# Reading an antibody interface with (R)-specific enoyl-CoA hydratase

The target is the (R)-specific enoyl-CoA hydratase from Alphaproteobacteria.

Target sequence: MKNDNITKSFRDMSLGMSSNFERIVTEEHINLFSEVSGDKNPLHLDEDFAKKTIFEGRIAHGMLTASHISAAIVNFAGPGWIYINQSLKFRSPVRIGDRVDTYLEVDKLIPEKFLVQMSTVCSVDKTIIIEGSATIKSPVN

Starting antibody Fv, with its heavy chain (HC) and light chain (LC) each numbered sequentially: VH: QVQLQESGAGLVKPSETLSLTCGVAGGSMGTKLWSWIRQPPGKGLEWIGEILLGGLTNYNPSLKSRVTISVDTSKSQFSLKLSSVTAADTAVYYCARRPPPSGSSSAFDYWGQGTLVTVSS VL: DIQMTQSPSILSASVGDRVTITCRASQSVGDDLAWYQQKPGKAPTLVIYDASKLGSGVPSRFSGTESGTEFTLTISSLQPDDFATYYCQQLDGIPFTFGQGTKLEIK

Computed backbone of the complex, before any changes:
């Protein structure tokens, strides 16, 4: 993905600013995420195992899908913003081939600390799969 | 202070569509989740679904095939349509709000007064 | 679906009593548990959120606790205004399910 945006300053941020980011979850992504994270839970990797669970088939790692929020933030704010914290609630599973849409919205500005707080929501087919909040800090000056 | 008020027809014929609107006053709709919750007379509460501004939804799986929740930010309103109703859909319908989990409560902190919808021929 | 089982279904008590209502989740919900009070003909109102935190304007005689999948609402000294039906609700998983209710009535 090419990021053509120049890094926003803190002053460029305002309440209600929003962004969308799209990414398809693939089997290769799941396999790569299992390798890089070390999360080898057969729920994500073994179809026979996963078919016996309440999910009735493999699902993506929740944290793989959540990692799309990090990419969405860089796309929105530009490079150099510092990721301070993230809260997450997982609402629904993601399956191989699902297009995950990540919606960001600025909902609080903390100018004395150069912090921006935002809602971070992931969805598949307009169904919410992750809801949460992120705080990011403006790069220097 | 946020205030919610349900409105719509109180009587719906079987097989038709139940349609309600919730007006939101006293604040921006913002990044809150706006819900419909119902209570059959003398019985407990059932969550129907929710909508975030931008049209993102979650629905109770038991009702998902019949439910549409919509939002109109220009009117500060959100709505419920429940299709193919039966007598089992007779209930008091509440609209309610919850904040997303961002260090604040995720419980339903504001409720409308409720409106009874009766499904009868 | 996460089932929420309340007990007792009906509780008779007198003003001044200490009362306890319990709610058990069929699986872990963390602290994503709320308690609501509902009076006849009225909407529910929030009493407890995040299992143990008081809602805005709620008297300090109300408290909530959790142990594993069991949650408790306690009223330390019952007042006339507290006679109502109480519902727990989990907000960990869709659908957000409620307990069946506990009616607290005057003895």
């Amino acid at each position: 993905m090419k990021n053509d945006n120049i890094t926003k300053s803190f002053r460029d941020m305002s309440l209600g600013m929003s962004s969308n980011f799209e990414r398809i979850v693939t089997e290769e992504h799941i396999n790569l995420f299992s390798e890089v994270s070390g999360d080898k839970n057969p729920l994500h990797l073994d179809e026979d195992f996963a078919k016996k669970t309440i999910f009735e088939g493999r699902i993506a790692h929740g944290m793989l899908t959540a990692s799309h929020i990090s990419a969405a933030i860089v796309n929105f704010a530009g490079p150099g913003w510092i990721y301070i914290n993230q809260s997450l609630k997982f609402r629904s599973p993601v399956r191989i081939g699902d297009r995950v849409d990540t919606y960001l919205e600025v909902d609080k500005l903390i100018p004395e600390k150069f912090l921006v707080q935002m809602s971070t929501v992931c969805s598949v087919d307009k169904t919410i799969i992750i809801e949460g909040s992120a705080t990011i800090k403006s790069p220097v000056n | 202070q946020v205030q919610l008020q349900e409105s719509g027809a109180g009587l719906v014929k079987p097989s038709e569509t139940l349609s309600l609107t919730c007006g939101v006053a006293g604040g921006s709709m913002g990044t809150k989740l706006w819900s419909w919750i119902r209570q059959p007379p003398g019985k407990g509460l059932e969550w129907i679904g929710e909508i975030l501004l931008g049209g993102l939804t979650n629905y109770n799986p038991s009702l998902k095939s019949r439910v549409t929740i919509s939002v109109d930010t220009s009117k500060s309103q959100f709505s419920l349509k429940l299709s193919s109703v039966t007598a089992a859909d007779t209930a008091v319908y509440y609209c309610a709000r919850r904040p997303p989990p961002s260090g604040s409560s995720s419980a339903f902190d504001y409720w409308g007064q409720g409106t009874l919808v009766t499904v009868s021929s | 679906d996460i089932q929420m089982t309340q007990s007792p279904s009906i509780l008779s008590a007198s003003v001044g009593d200490r009362v306890t209502i319990t709610c058990r989740a069929s699986q872990s919900v963390g602290d994503d548990l709320a308690w609501y009070q509902q009076k006849p003909g009225k909407a529910p109102t929030l009493v407890i959120y995040d299992a143990s935190k008081l809602g805005s304007g709620v008297p300090s005689r109300f408290s909530g606790t959790e142990s594993g999948t069991e949650f408790t609402l306690t009223i330390s000294s019952l007042q006339p205004d507290d006679f109502a039906t109480y519902y727990c609700q989990q907000l960990d998983g869709i659908p957000f399910t409620f307990g069946q209710g506990t009616k607290l009535e005057i003895k």

Nothing here is measured at the bench: every structure and every effect on binding is a prediction.

## The binding loops of both chains

Round 1 pairs HC p.Arg98Glu in CDR-H3 with LC p.Asp32Gly in CDR-L1. The template, meaning the best design so far, is the starting Fv, which cannot be placed reliably on the target, so neither old residue has assignable contacts. Relative to the template, predicted binding deteriorates. The variant's placement is also uncertain, and we cannot separate the charge reversal from the loss of a carboxylate. Both mutations are dropped.

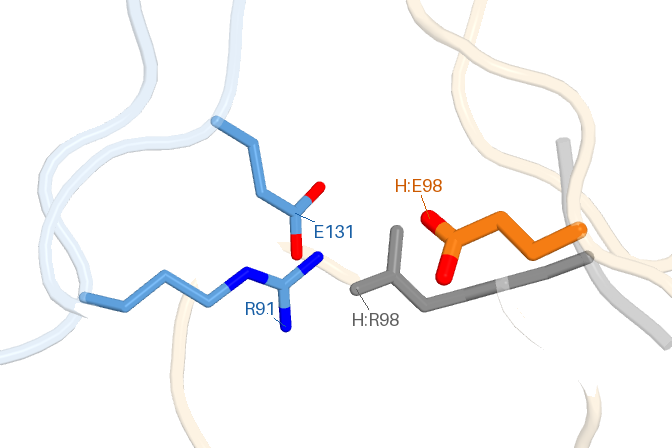
HC p.Arg98Glu, with the old side chain in gray, the new one in orange, and target residues Arg91 and Glu131 in blue. These views use one predicted model apiece and draw its polar contacts as dashes; the text goes by what most predictions agree on, which may be fewer bonds.

Round 2 tries HC p.Leu56Trp in CDR-H2, putting a large aromatic ring in place of a leucine whose contacts are undefined. Predicted binding by this variant trails that of the template, so leucine stays. Bulk may be the problem, but there is no dependable structure to check.

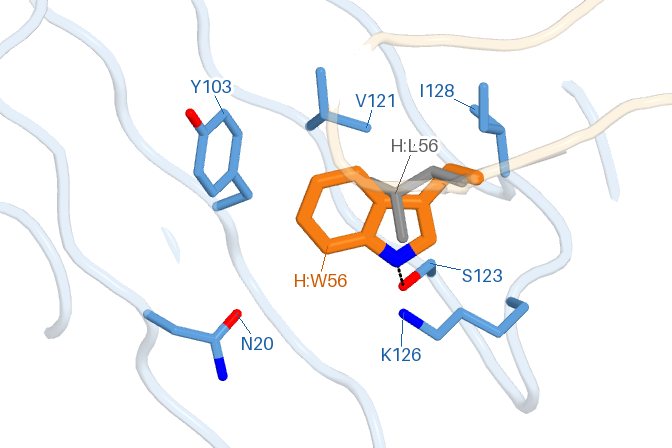
HC p.Leu56Trp among target residues including Val121, Ser123, Lys126 and Ile128.

Round 3 adds a negative charge to CDR-L3 through LC p.Leu91Glu, again replacing a leucine with no assignable partners. The predicted binding call is essentially unchanged. The complex remains too uncertain to interpret, and the template stands.

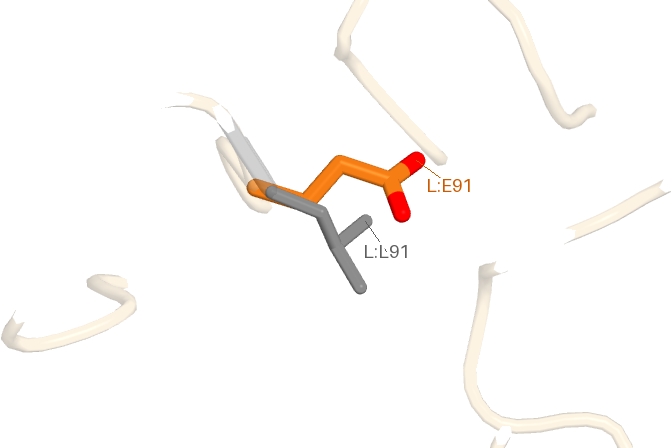
LC p.Leu91Glu, with no target residue near enough to be drawn.

## CDR-H2 and the surface opposite it

Round 4 makes HC p.Leu53His, exchanging a nonpolar side chain with undefined contacts for a polar ring. What this does to predicted binding is strengthen it greatly, and the variant becomes the template. The Fv now has a credible placement, with HC His53 hydrogen-bonding to Glu105 on a target strand. The likely reason is that imidazole can donate a hydrogen bond to a carboxylate, which a leucine side chain cannot.

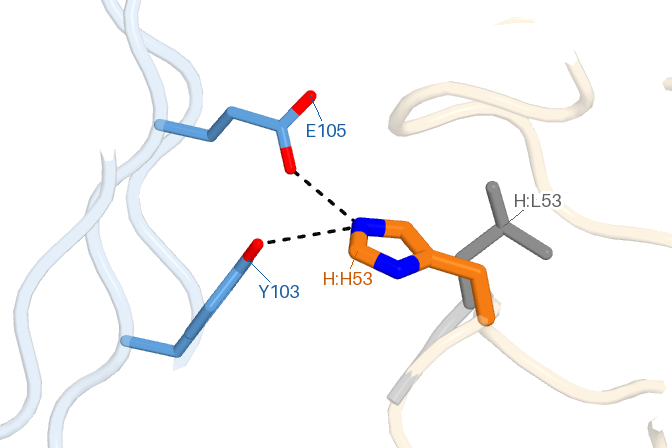
HC p.Leu53His beside target Tyr103 and Glu105.

Round 5 replaces that partner of target Glu105 through HC p.His53Asn. The prediction is that this reduces binding, so histidine is kept. HC Asn53 makes no lasting contact with the target. Asparagine is also a donor, but it is shorter and probably fails to reach the carboxylate.

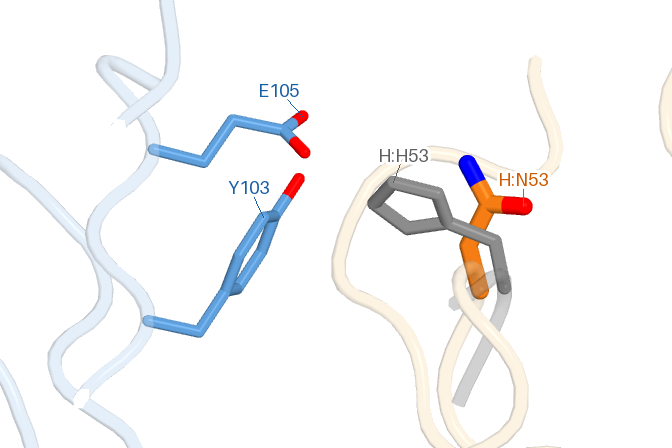
HC p.His53Asn beside target Tyr103 and Glu105.

Round 6 applies HC p.Gly55Leu to a glycine that just grazes target Lys126. Relative to the template, modelled binding deteriorates sharply, and the mutation is discarded. The Fv no longer has a reliable placement. Glycine permits backbone angles that other residues find costly, so this turn may need that freedom, or may simply lack room for a side chain.

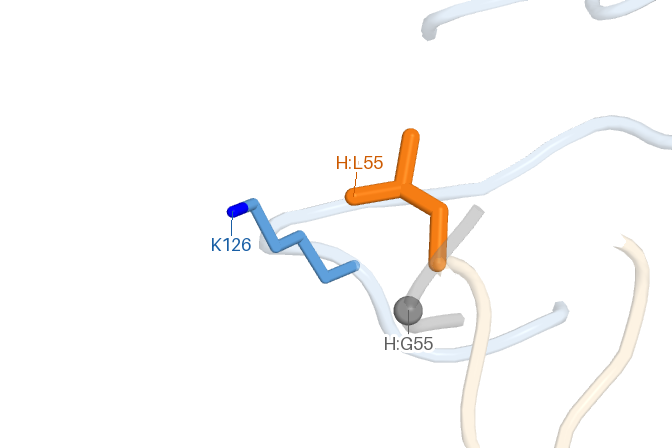
HC p.Gly55Leu near target Lys126.

Round 7 tests HC p.Leu52Ile, where leucine rests against target Val121. Computed binding by the variant falls far behind that of the template, which is retained. HC Ile52 only brushes the valine. The two isomers are similarly hydrophobic, but isoleucine branches nearer the backbone, and that shape seems to fit this spot poorly.

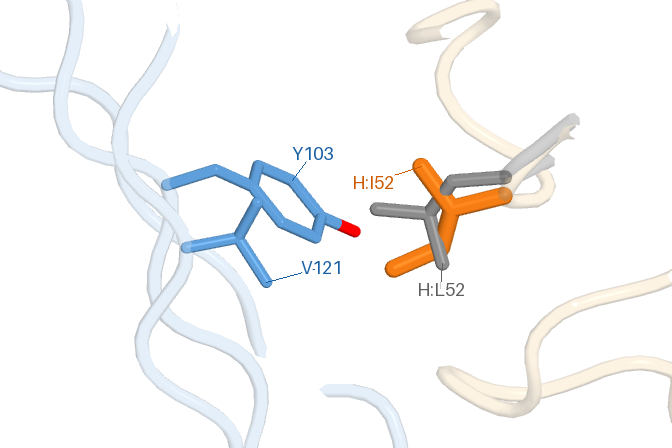
HC p.Leu52Ile with target Tyr103 and Val121.

## Around target Glu131 and Arg91

Round 8 introduces HC p.Leu33Arg in CDR-H1, where leucine makes glancing contact with target Ile128 and Glu131. The predicted call is weaker binding than the template's, so leucine remains. HC Arg33 forms a salt bridge with target Glu131 and HC Pro101 gains packing against target Gly132, while HC Thr31 loses its hydrogen bond to target Ser119. Accommodating a long, charged side chain may cost more than the new ion pair returns.

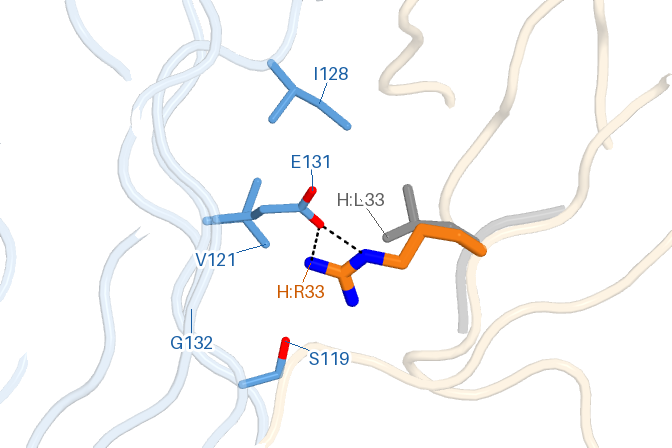
HC p.Leu33Arg with target residues including Ser119, Ile128, Glu131 and Gly132.

Round 9 moves to CDR-H3 with HC p.Pro100Ile, at a proline that only skims target Ser119 and Glu131. Its effect on predicted binding is to strengthen it, and the mutation joins the template. HC Ile100 settles against target Gly132. A glycine leaves its strand's backbone exposed, and the larger side chain plausibly covers that patch. Removing proline's constraint may also help.

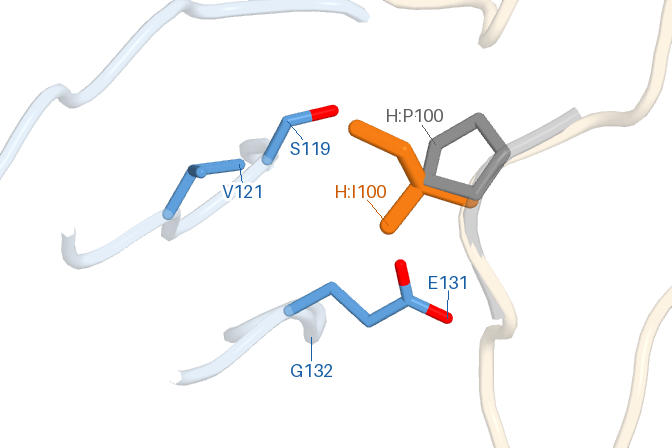
HC p.Pro100Ile with target Ser119, Val121, Glu131 and Gly132.

Round 10 combines HC p.Pro101Ala with LC p.Ile94Leu in CDR-L3. HC Pro101 lies against target Glu131 and hydrogen-bonds through its backbone to target Ser87, while LC Ile94 leans on target Arg91. The pair is predicted to enhance binding, and both are carried forward.

HC Ala101 keeps the packing, but its backbone now bonds to target Glu131, which HC Ile100 also comes to rest against. LC Leu94 still meets target Arg91, and HC Asn58 loses a hydrogen bond to the backbone of target Ile128. A more pliable CDR-H3 may fit the strand better, although neither mutation can be credited alone.

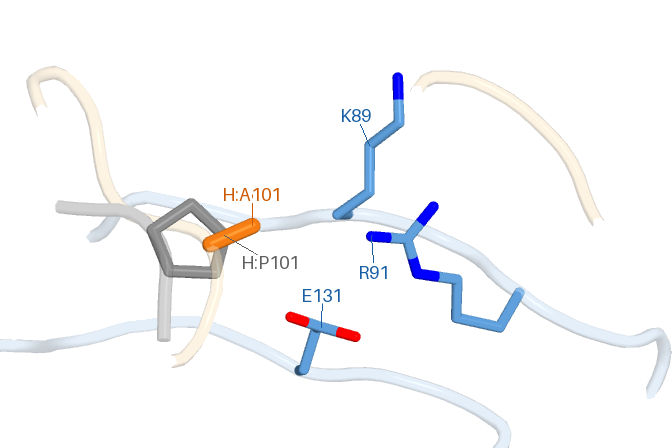
HC p.Pro101Ala with target Lys89, Arg91 and Glu131.

## The charges at target Glu105 and Lys89

Round 11 makes HC p.His53Lys, replacing the histidine that hydrogen-bonds to target Glu105. Relative to the template, predicted binding persists about unchanged, and histidine stays. HC Lys53 forms a salt bridge with the same glutamate, and the backbone of HC Gly54 gains a hydrogen bond to target Lys126. A donor that reaches the carboxylate appears sufficient, with no clear bonus for a full charge.

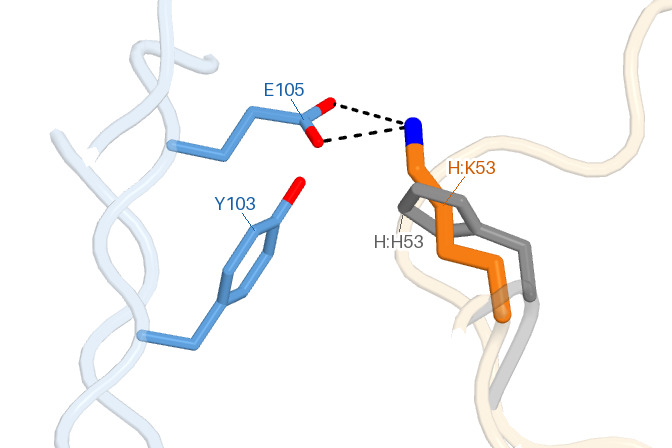
HC p.His53Lys beside target Tyr103 and Glu105.

Round 12 tries LC p.Asp92His in CDR-L3. The aspartate forms a salt bridge with target Lys89, and its backbone hydrogen-bonds to target Lys89 and Arg91. Expected binding by the variant resembles that of the template, so it is not adopted. LC His92 keeps only the backbone bond to target Arg91. The links to the lysine may be worth little, as often happens when water competes for surface charges.

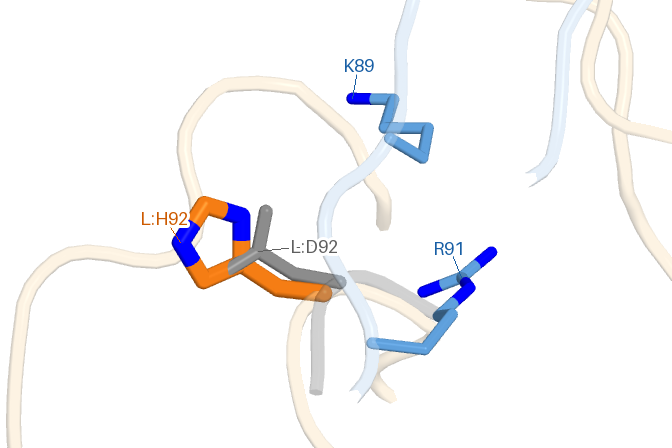
LC p.Asp92His with target Lys89 and Arg91.

## CDR-H2 along target Lys126 to Ile128

Round 13 joins HC p.Gly55Pro to HC p.Arg98Asp. The glycine lightly touches target Lys126, and the arginine forms a salt bridge with target Glu131 while lying near the like charge of target Arg91. The computed call is greatly weakened binding, and both are rejected. No trustworthy placement remains. Proline could distort the turn and aspartate could repel the glutamate, in keeping with rounds 6 and 1, but their shares are unknown.

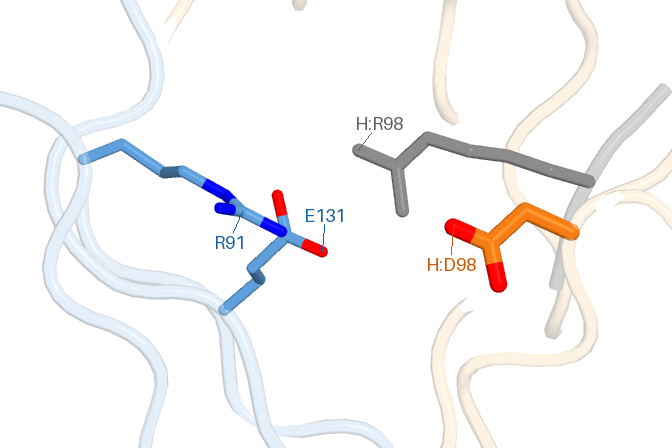
HC p.Arg98Asp with target Arg91 and Glu131.

Round 14 introduces two aromatic rings, HC p.Asn58Tyr and LC p.Leu94Phe. The asparagine has marginal contact with target Arg91, Thr127 and Ile128, and the leucine lies against target Arg91. What the pair does to predicted binding is weaken it severely, so neither is kept.

HC Tyr58 presses against target Thr127, but LC Phe94 finds no stable partner. The hydrogen bond from HC Thr31 to target Ser119 disappears, as does the one between the backbones of HC Thr57 and target Ile128. Either ring, or both, may nudge the surfaces out of register.

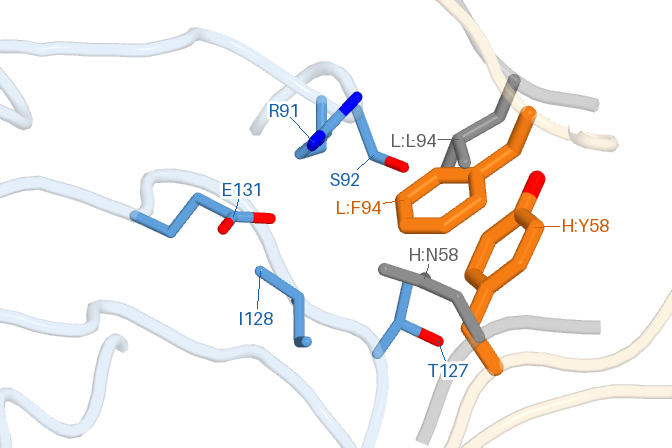
HC p.Asn58Tyr and LC p.Leu94Phe with target residues including Arg91, Thr127 and Ile128.

Round 15 makes HC p.Leu56Ile, at a leucine nestled against target Ser123, Lys126 and Ile128. The prediction is that it reduces binding steeply, and the template stands. HC Ile56 keeps those neighbours and adds target Thr127, while HC His53 gains packing against target Tyr103. HC Thr31 switches its hydrogen bond from target Ser119 to target Glu105, and HC Thr57 again loses its backbone bond to target Ile128. Branching close to the main chain may disturb that pairing, at a cost the added contacts cannot cover.

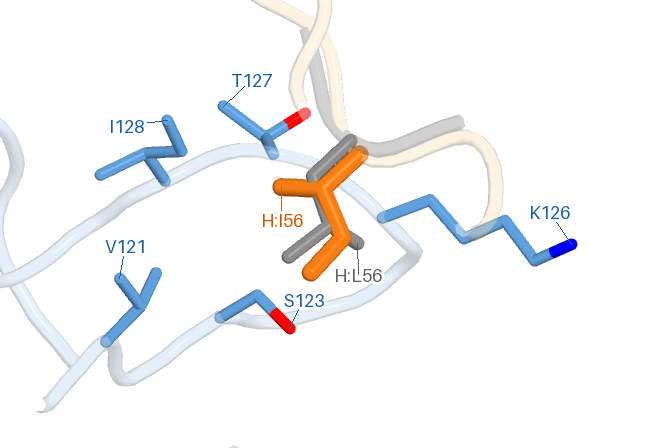
HC p.Leu56Ile with target Val121, Ser123, Lys126, Thr127 and Ile128.

## The tip of CDR-H2

Round 16 applies HC p.Gly54Ile to a glycine in faint contact with target Lys126. Relative to the template, predicted binding improves, and this variant takes its place. HC Ile54 sits against target Tyr103, and HC His53 now both packs against and hydrogen-bonds to that tyrosine. Covering the aromatic ring probably supplies the gain. HC Thr31 loses its hydrogen bond to target Ser119 here too, so that bond appears dispensable.

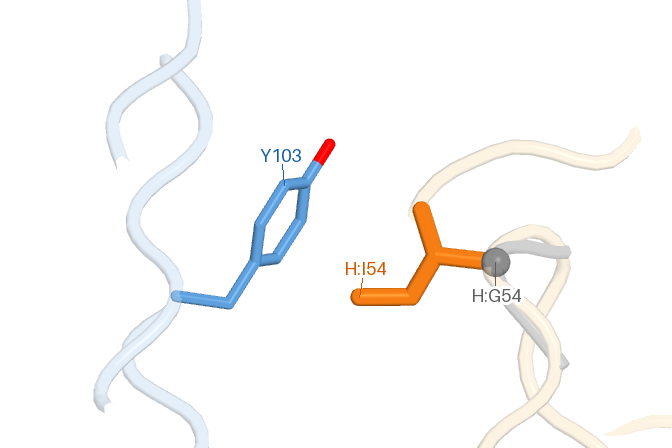
HC p.Gly54Ile with target Tyr103.

Round 17 restores the starting residue through HC p.His53Leu. The histidine at this point lies against target Tyr103 and hydrogen-bonds to both it and target Glu105. Modelled binding by the variant trails that of the template, so histidine is retained. HC Leu53 holds no persistent target contact, which supports the inference from round 4 that this position calls for a polar side chain.

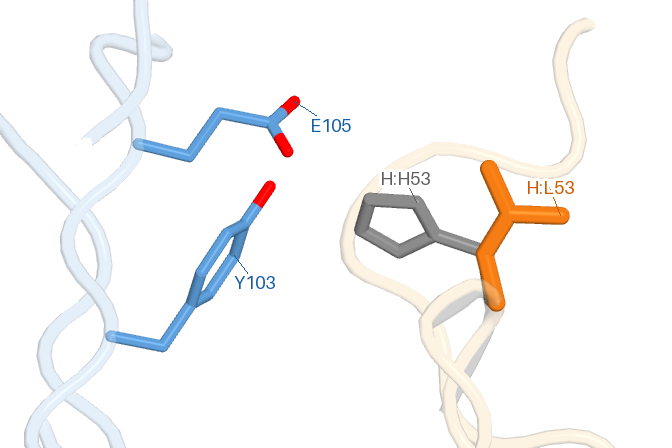
HC p.His53Leu beside target Tyr103 and Glu105.

## The interface as a whole

The best design overall is the one from round 16, with predicted binding far better than that of the start. It carries HC p.Leu53His, HC p.Gly54Ile, HC p.Pro100Ile, HC p.Pro101Ala and LC p.Ile94Leu.

Final sequence: VH: QVQLQESGAGLVKPSETLSLTCGVAGGSMGTKLWSWIRQPPGKGLEWIGEILHIGLTNYNPSLKSRVTISVDTSKSQFSLKLSSVTAADTAVYYCARRPIASGSSSAFDYWGQGTLVTVSS VL: DIQMTQSPSILSASVGDRVTITCRASQSVGDDLAWYQQKPGKAPTLVIYDASKLGSGVPSRFSGTESGTEFTLTISSLQPDDFATYYCQQLDGLPFTFGQGTKLEIK

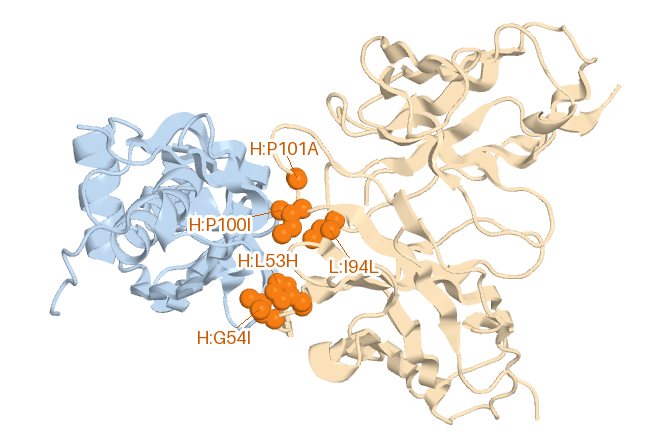
The whole final complex, with the target in pale blue, the binder in pale orange, and side chains that differ from the start as orange spheres.

Against this surface, made mostly of strands, the predictions favor a closely fitted CDR-H2. HC position 53 needs a donor that reaches target Glu105, either histidine or lysine, and HC position 54 benefits from a hydrophobic isoleucine against target Tyr103. Leucine is preferred at HC positions 52 and 56, as is glycine at HC position 55, with the HC Thr57 backbone paired to target Lys126 and Ile128.

In CDR-H3, they favor HC Ile100 over target Glu131 and Gly132. A small HC Ala101 and a positive HC Arg98 also appear to suit that glutamate, though both are tested only in paired mutations. The light chain surrounds target Arg91 with the nonpolar LC Leu94 and LC Phe96 and with backbone hydrogen bonds from LC Leu91 and LC Asp92. It meets target Lys89 with LC Asp32 and LC Asp92, the latter's charge being apparently optional.

The predictions argue against short or nonpolar side chains at HC position 53, arginine at HC position 33, and isoleucine at HC position 52 or 56. Less certainly, they disfavor an acid at HC position 98 and aromatic rings placed together at HC position 58 and LC position 94. Added contacts seem to help only when the loop shapes and backbone pairing survive.